Designing a minibinder against a Pseudomonas DUF2846 protein

A tyrosine on a beta strand, with an aromatic ring for packing and a hydroxyl for hydrogen bonding, is the most distinctive residue of this site. It belongs to a DUF2846 domain-containing protein from the Pseudomonas putida group. All structures and binding outcomes described here come from computational prediction, not from experiment.

Target sequence: MRSFFNFKAYSVVTLAALVSACASPFSEPEIKPAHLKVYDSLTKRVLVVEAIDDTYVGASGVYDIQPGAHEIKVNISGAKELPKGRGCSRTLKHHRFQSEQVYAVVESYWDGVPSVVLKGARGEIFAHEDISDCII

Starting binder, 88 residues: NLSEEERERRIKEAREKIEQIKKFLIKMYKDLGPSDDFKVSIMQMFNDYGDPVILEKAKTPEEKKEIKKAIKEGRKELLKELKELLNQ

Computed backbone of the complex, before any changes:
């Protein structure tokens, strides 16, 4: 029976002109990224994001990250005035980066242990990794 | 004597470090967006991260006591600045 489908088809035909226009790639909402900011340590160490989800990235103070689960590989190295030692890398995993939210990668303490942390704009600690081996 | 000069130098370095830590935390507070919850987190970072870095400057119990007093003053100033930023 076509009457219900034809009612939908009639609505789809008038709305199909509208729906076809709305179905174009230019009418879809853009996915707004999260923002990841990278901060140096108060102890003269340098934090550099090396990779996001195992894809190597260029050094930057800011990255755009799609919403969802991501792994942030961070290198921790010594101060500029010291001989360059072996790098130390840690991976910060967070399952739900949220659109338009701002996150920070920063050296801090977690439970009395020197760590690199992923911090949210409300002070959340979404991820932390012990870096004691890197600073000795 | 050199002992007194070294003591004054260490105290001065501690005060300078307090200012550096305050500037760093204020910058992060501004960058991520001022809020009541983040203000609490920033003050916790000062206590947990800043205090150990500052206190390592002290060599004697008297220096430690003086530096702890400076830290208290710096913490109070930091909180005041965070509250001002929150009201903007």
């Amino acid at each position: 029976m076509r009457s219900f489908f034809n009612f939908k088809a009639y609505s789809v035909v008038t709305l199909a002109a509208l729906v076809s226009a709305c179905a174009s790639p230019f009418s879809e909402p853009e996915i707004k990224p999260a923002h990841l900011k990278v901060y140096d340590s108060l102890t003269k160490r340098v934090l550099v994001v090396e990779a996001i989800d195992d894809t190597y990235v260029g050094a930057s103070g800011v990255y755009d990250i799609q919403p969802g689960a991501h792994e942030i590989k961070v290198n921790i190295s010594g101060a500029k005035e010291l001989p360059k030692g072996r790098g130390c890398s840690r991976t910060l995993k967070h399952h739900r980066f949220q659109s338009e939210q701002v996150y920070a990668v920063v050296e801090s303490y977690w439970d009395g242990v020197p760590s690199v942390v992923l911090k949210g704009a409300r002070g959340e600690i979404f991820a932390h990794e012990d870096i004691s081996d890197c600073i000795i | 004597n050199l002992s007194e000069e070294e003591r004054e130098r260490r105290i001065k370095e501690a005060r300078e470090k307090i200012e550096q830590i305050k500037k760093f935390l204020i910058k992060m507070y501004k960058d991520l967006g001022p809020s009541d919850d983040f203000k609490v987190s920033i003050m916790q970072m000062f206590n947990d991260y800043g205090d150990p870095v500052i206190l390592e400057k002290a060599k004697t119990p008297e220096e430690k006591k003086e530096i702890k007093k400076a830290i208290k003053e710096g913490r109070k100033e930091l909180l005041k600045e965070l509250k001002e930023l929150l009201n903007q």

The binder meets the target with two helices. On helix 1, F24, M28, D31 and L32 gather around that tyrosine, target Y39, while I21 rests on the target's loop residue L42. On helix 2, D37, F38, S41 and M45 face the target stretch from K119 to G123, and Y49 reaches target L42, E107 and Y109. Each step makes substitutions in the incumbent, the best binder so far, and is compared with it.

Step 1 tries I21W on helix 1. The predicted effect is strongly negative. The isoleucine lies against target L42, whereas the tryptophan variant has no reliable modelled pose. A bulky indole may not fit where the compact aliphatic side chain does. I21 stays.

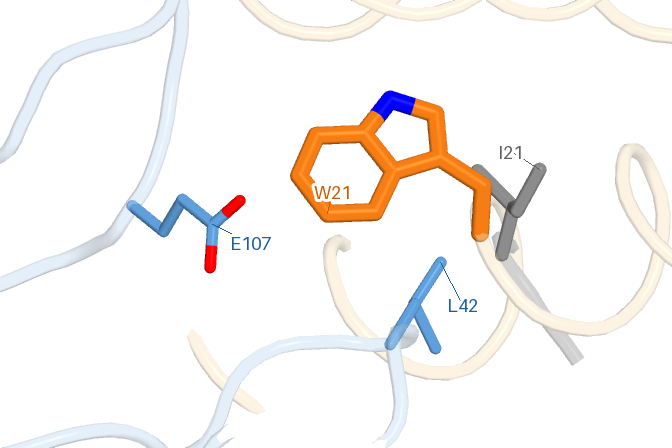
I21W beside target L42 and E107, with the old side chain gray, the new one orange and target residues blue. These views use one predicted model apiece and draw its polar contacts as dashes; some don't hold up in repeat predictions, and the text doesn't count them.

Step 2, F38L on helix 2, is predicted to boost binding greatly. The phenylalanine contacts target K119, R122 and G123, while leucine keeps only R122. Binder L32 also loses touch with target Y39 and A121. Lost contacts do not explain a gain, though a smaller side chain may let the helix settle more comfortably against this loop. The F38L design becomes the incumbent.

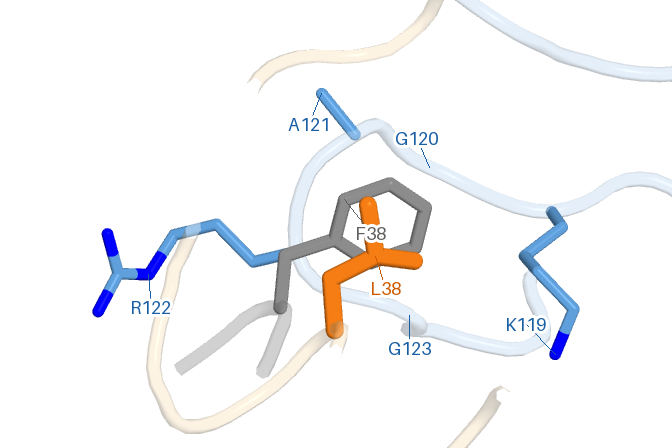
F38L with target K119 through G123.

Step 3 makes L32F on helix 1, and the variant is predicted to bind far more weakly. Leucine sits on target A104. The ring spreads over target Y39, V102, Y103, A104, G120 and A121, and binder L38 loses target R122. Touching more residues need not mean fitting better: the ring may wedge the neighboring parts of the interface apart. L32 is retained.

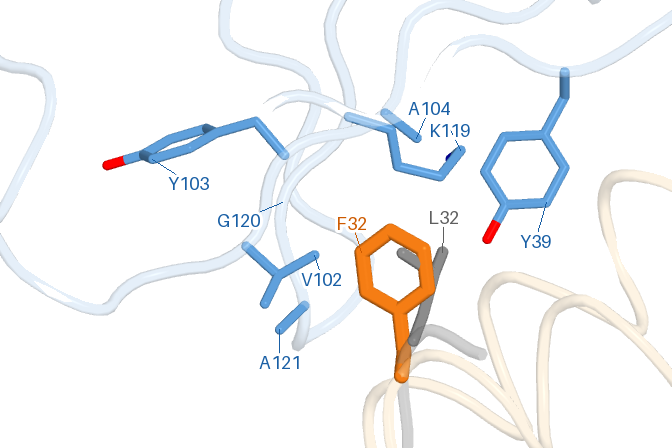
L32F among target Y39, V102, Y103, A104 and K119 through A121.

Step 4 combines F24M/L32F/D37E, which the calculation strongly disfavors. Binder F32 makes the same broad contacts as before, and L38 again loses target R122. Methionine at 24 keeps target Y39 and L42 but gives up D40 and V106. On helix 2, glutamate preserves the aspartate's salt bridge to target R122. L32F is the likely culprit, given its result alone, so the step says little about the other substitutions. None is kept.

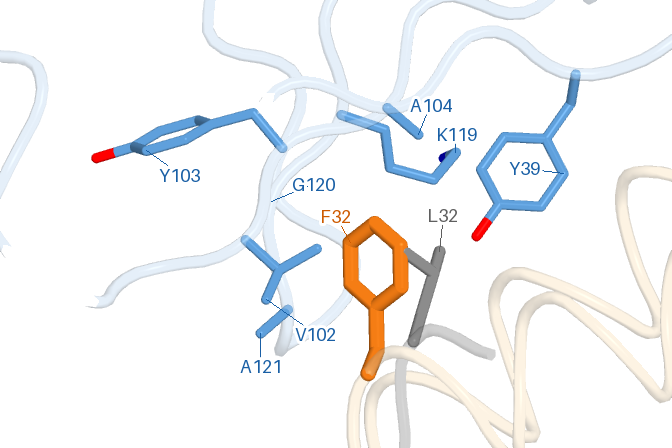
L32F, from the combined variant, with target Y39, V102, A104 and their neighbors.

In step 5, L25I/L32V/Y49E is far inferior by the score. No dependable pose emerges. In the incumbent, L25 on helix 1 only grazes target L42, L32 rests on target A104, and Y49 covers target L42 and E107 through Y109. Glutamate at 49 would trade a ring for a negative charge beside target E107, a plausible source of repulsion, but the three changes cannot be separated. The incumbent holds.

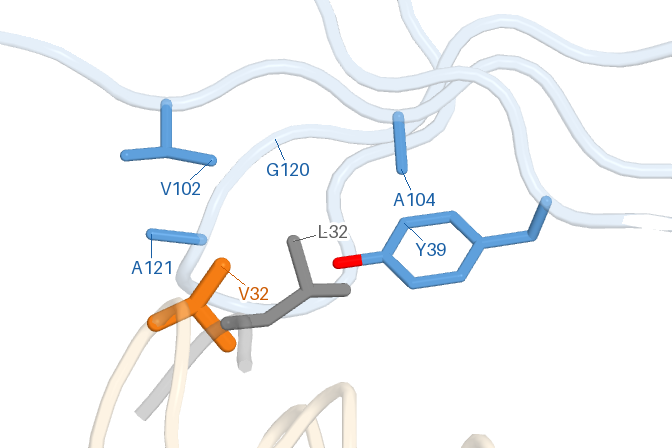
L32V near target Y39, V102, A104, G120 and A121.

Step 6 introduces D37E/V40K/Y49F, all on helix 2, and predicted binding is essentially unchanged. E37 touches target R122 without the salt bridge, and neither valine nor lysine at binder position 40 has a lasting target contact. F49 keeps target L42 and Y109 but lacks the tyrosine's hydrogen bonds to E107 and the S108 backbone. Elsewhere, binder S41 gains a hydrogen bond to the backbone of target G123, and binder P52 meets target Y109. Gains and losses may cancel, and the incumbent remains.

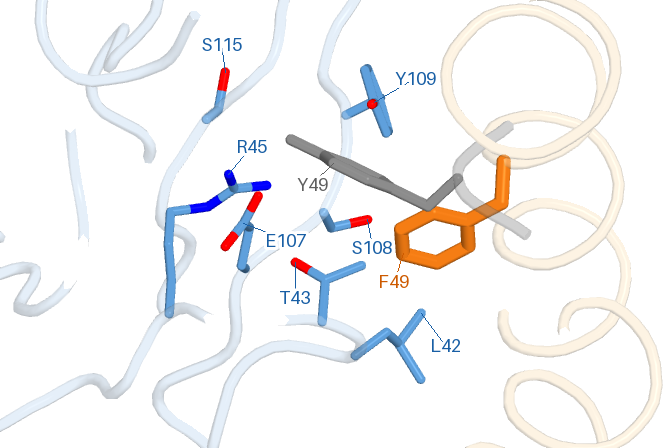
Y49F with target L42, E107, S108, Y109 and surrounding residues.

Step 7, F24A on helix 1, is predicted to diminish binding. Phenylalanine spans target Y39, D40, L42 and V106, but alanine only brushes L42. Binder Y49 also stops packing against target E107. This largely hydrophobic patch appears to need a side chain long enough to cover it, and the alanine is dropped.

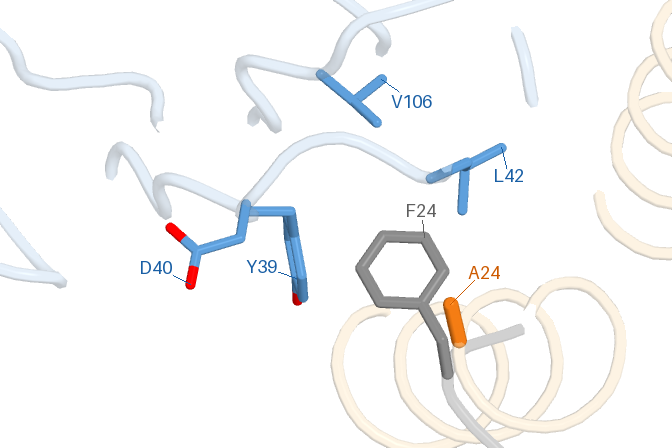
F24A facing target Y39, D40, L42 and V106.

For step 8, K17E/L32V/D48Y, the predicted effect is heavily negative. On helix 1, position 17 loses its faint contact with target L42, and valine at 32 touches target Y39 and A121 instead of A104. On helix 2, D48 contacts target Y109, whereas Y48 reaches E107, S108, Y109 and P114 and hydrogen bonds to E107. Meanwhile binder F24, L38 and Y49 each lose a partner. The new ring may gain its contacts at the expense of existing ones, although no single cause is isolated. Nothing carries forward.

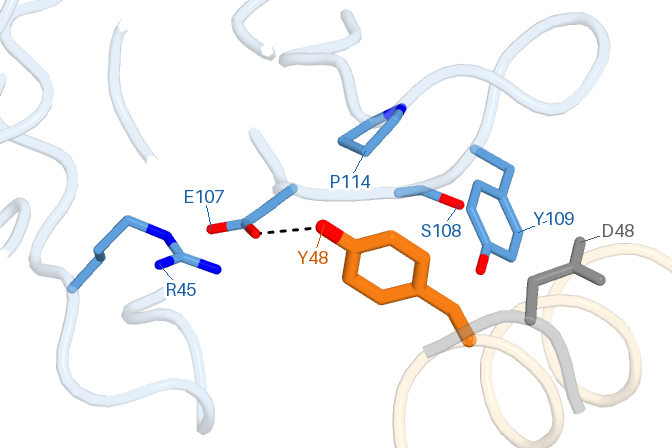
D48Y with target R45, E107, S108, Y109 and P114.

Step 9 brings together F24M/D37E/Y49F and is favored by the calculation. M24 covers target Y39, L42 and V106, giving up only D40. E37 stays on target R122 without a salt bridge, and F49 covers target L42 and E107 through Y109 without the tyrosine's hydrogen bonds. Binder D31 gains a salt bridge to target K37, and binder L32 regains target A121.

Compared with step 6, this variant has M24 and retains V40. Flexible methionine may let helix 1 seat more closely, but it is never tested alone, so the credit belongs to the set. All three substitutions join L38 in the new incumbent.

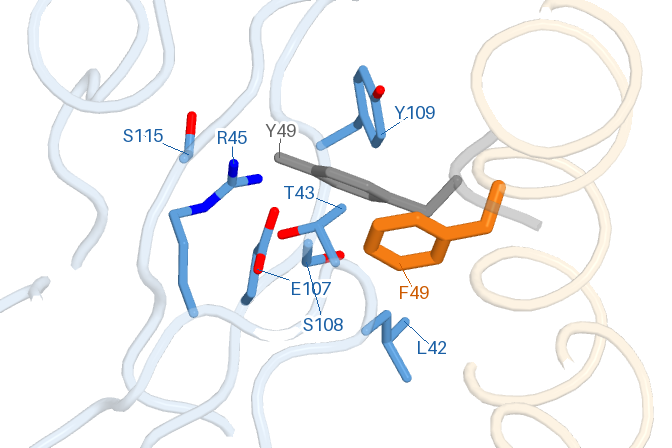
Y49F, from the combined variant, with target L42, E107, S108, Y109 and nearby residues.

Step 10 tests M24Y/D31Y/F49R, which is predicted to bind much more weakly. The model cannot place this variant with confidence. In the incumbent, D31 on helix 1 pairs with target K37 and hydrogen bonds to target Y39, while M24 and F49 flank target L42. The substitutions remove that charge pair, add bulk near Y39 and put a charge at a packing position. Any of these could be responsible, and all are discarded.

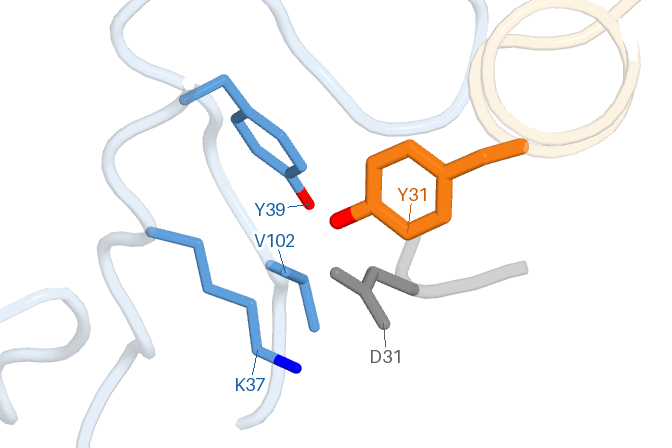
D31Y near target K37, Y39 and V102, with the variant overlaid on the earlier design's pose.

Step 11 applies L32F to the current incumbent. It is far inferior by the score. Leucine here contacts target V102, A104 and A121, and the ring extends to Y39, Y103 and G120 as well. Binder K17 loses a hydrogen bond to the backbone of target L42, at the opposite end of the helix's contact surface. The repeated result suggests that the ring is too large and shifts helix 1. Leucine stays.

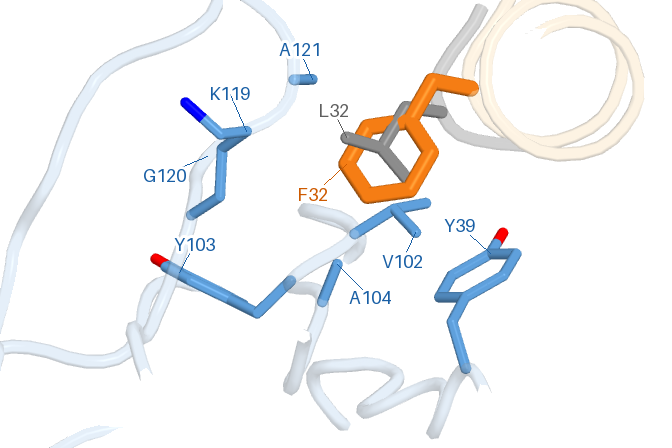
L32F against target V102, A104, A121 and adjacent residues.

Step 12, F49L on helix 2, is predicted to diminish binding sharply. Phenylalanine bridges target L42 and the strand from E107 to Y109, while leucine holds only S108. Binder P52 picks up target Y109, apparently without making up the loss. Hydrophobic character alone seems insufficient here, and F49 is kept.

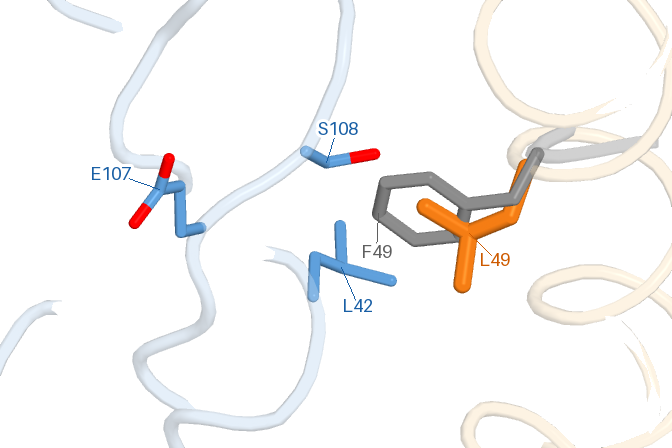
F49L with target L42, E107 and S108, with the old binder overlaid on the new pose.

Step 13 makes G33T/M45I/F49Y, and the calculation disfavors it. In the loop after helix 1, threonine turns a slight contact with target A121 into packing and a backbone hydrogen bond. On helix 2, M45 rests on target V106 and K119, which the shorter, branched isoleucine only skims. Y49 leaves the target strand for L42 and T43, hydrogen bonding to their backbone. Binder E37 gains a salt bridge to target R122, yet the new polar contacts seem not to offset the reduced strand packing. The incumbent stands.

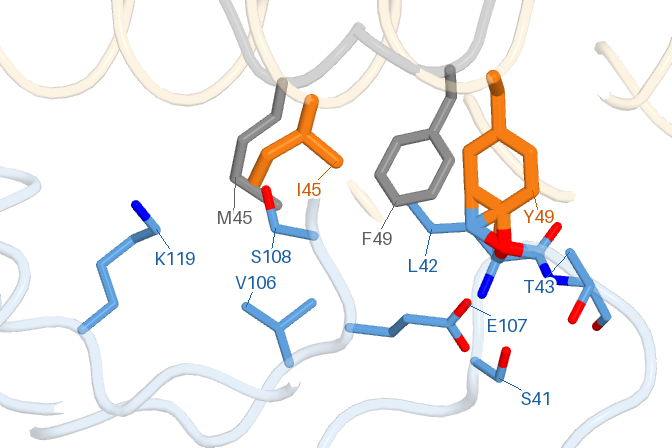
F49Y and M45I with target S41 through T43, V106 through S108, and K119.

With D31V/L32T/E37D in step 14, the predicted effect is severely negative. No trustworthy pose is available to inspect. Valine cannot reproduce the bonds from binder D31 to target K37 and Y39, and threonine puts a short polar group where leucine meets target V102, A104 and A121. Aspartate at binder position 37 was tolerated earlier, so suspicion falls on the helix 1 pair. None of the three is adopted.

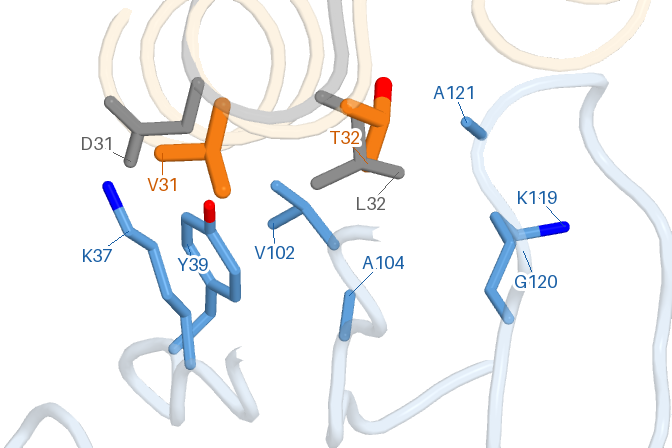
L32T and D31V near target K37, Y39, V102, A104 and A121, with the variant overlaid on the earlier design's pose.

Step 15, K17I/M45L/F49A, is predicted to bind more weakly. I17 touches target K44 in place of the lysine's hydrogen bond to the backbone of target L42. L45 keeps target K119 and trades V106 for S108. A49 retains only target L42, and binder E37 gains the salt bridge to target R122. Losing the ring probably contributes, though the penalty is milder than for F49L alone, so side-chain size cannot be the whole explanation. The incumbent is unchanged.

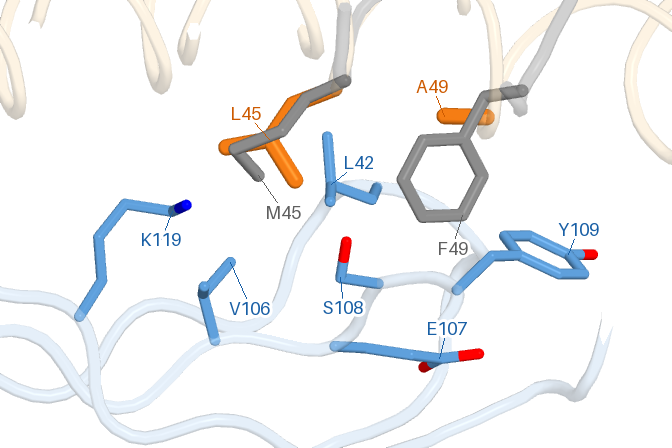
F49A and M45L with target L42, V106 through Y109, and K119.

Step 16 tries S41N on helix 2, and the variant is inferior by the score. Serine hydrogen bonds to target K119 and lies against target G123. Asparagine keeps both, adding packing on K119 and a hydrogen bond to the G123 backbone, while binder L32 gains target Y103. These contacts do not account for the decline, though the larger amide may crowd the loop. Serine remains.

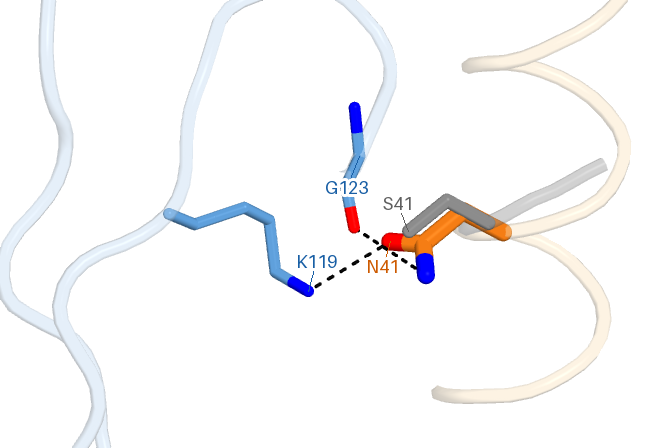
S41N with target K119 and G123.

Step 17 combines M28A/G33Y/L38Q and is strongly disfavored by the calculation. The binder's placement becomes uncertain. In the incumbent, M28 on helix 1 covers target Y39, A104 and V106, which alanine is probably too short to do. Binder G33 and L38 lie lightly against the target loop around A121, where a large ring or a polar amide might fit poorly. The individual effects are unresolved, and all three are set aside.

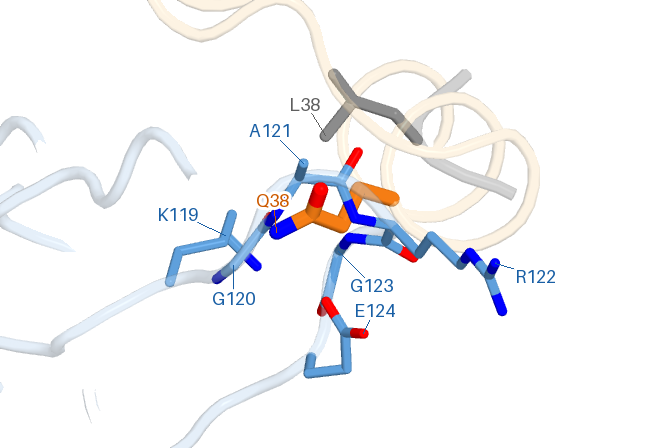
L38Q beside target K119 through E124, with the variant overlaid on the earlier design's pose.

The best design overall is the one from step 9, which carries F24M/D37E/F38L/Y49F. It is predicted to bind far more tightly than the starting binder, and its modelled interface is confident.

Final binder: NLSEEERERRIKEAREKIEQIKKMLIKMYKDLGPSDELKVSIMQMFNDFGDPVILEKAKTPEEKKEIKKAIKEGRKELLKELKELLNQ

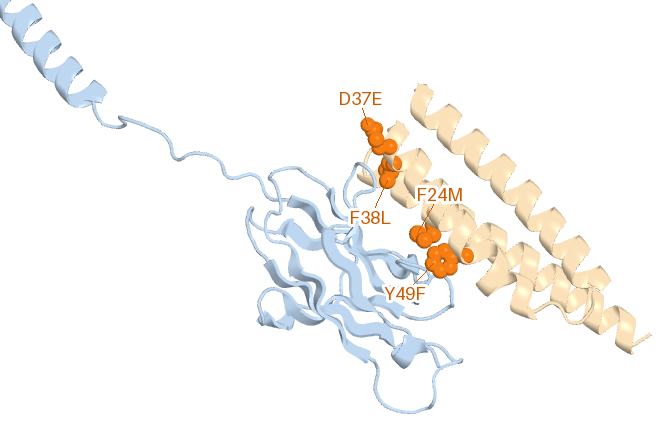
The final complex, with the target pale blue, the binder pale orange and side chains that differ from the start as orange spheres.

On helix 1, the predictions favor well-fitted hydrophobic side chains: I21 on target L42, M24 and M28 across target Y39 and V106, and L32 on target V102, A104 and A121. Tryptophan at 21, alanine at 24 and phenylalanine at 32 are each disfavored on their own. The best design edges this patch with an acid, D31, paired with target K37 and Y39, and with K17 bonded to the backbone of target L42, although neither is tested alone.

On helix 2, the predictions favor leucine over phenylalanine at 38, a small serine at 41 beside target K119 and G123, and an aromatic ring at 49 spanning target L42 and E107 through Y109, where a hydroxyl appears dispensable. Binder M45 on target V106 and K119 and an acid at 37 near target R122 complete the interface, with less direct evidence for each. The main thing to avoid is adding bulk for the sake of extra contacts, since at binder positions 32, 38 and 41 the larger side chain touches more of the target and is predicted to bind more weakly.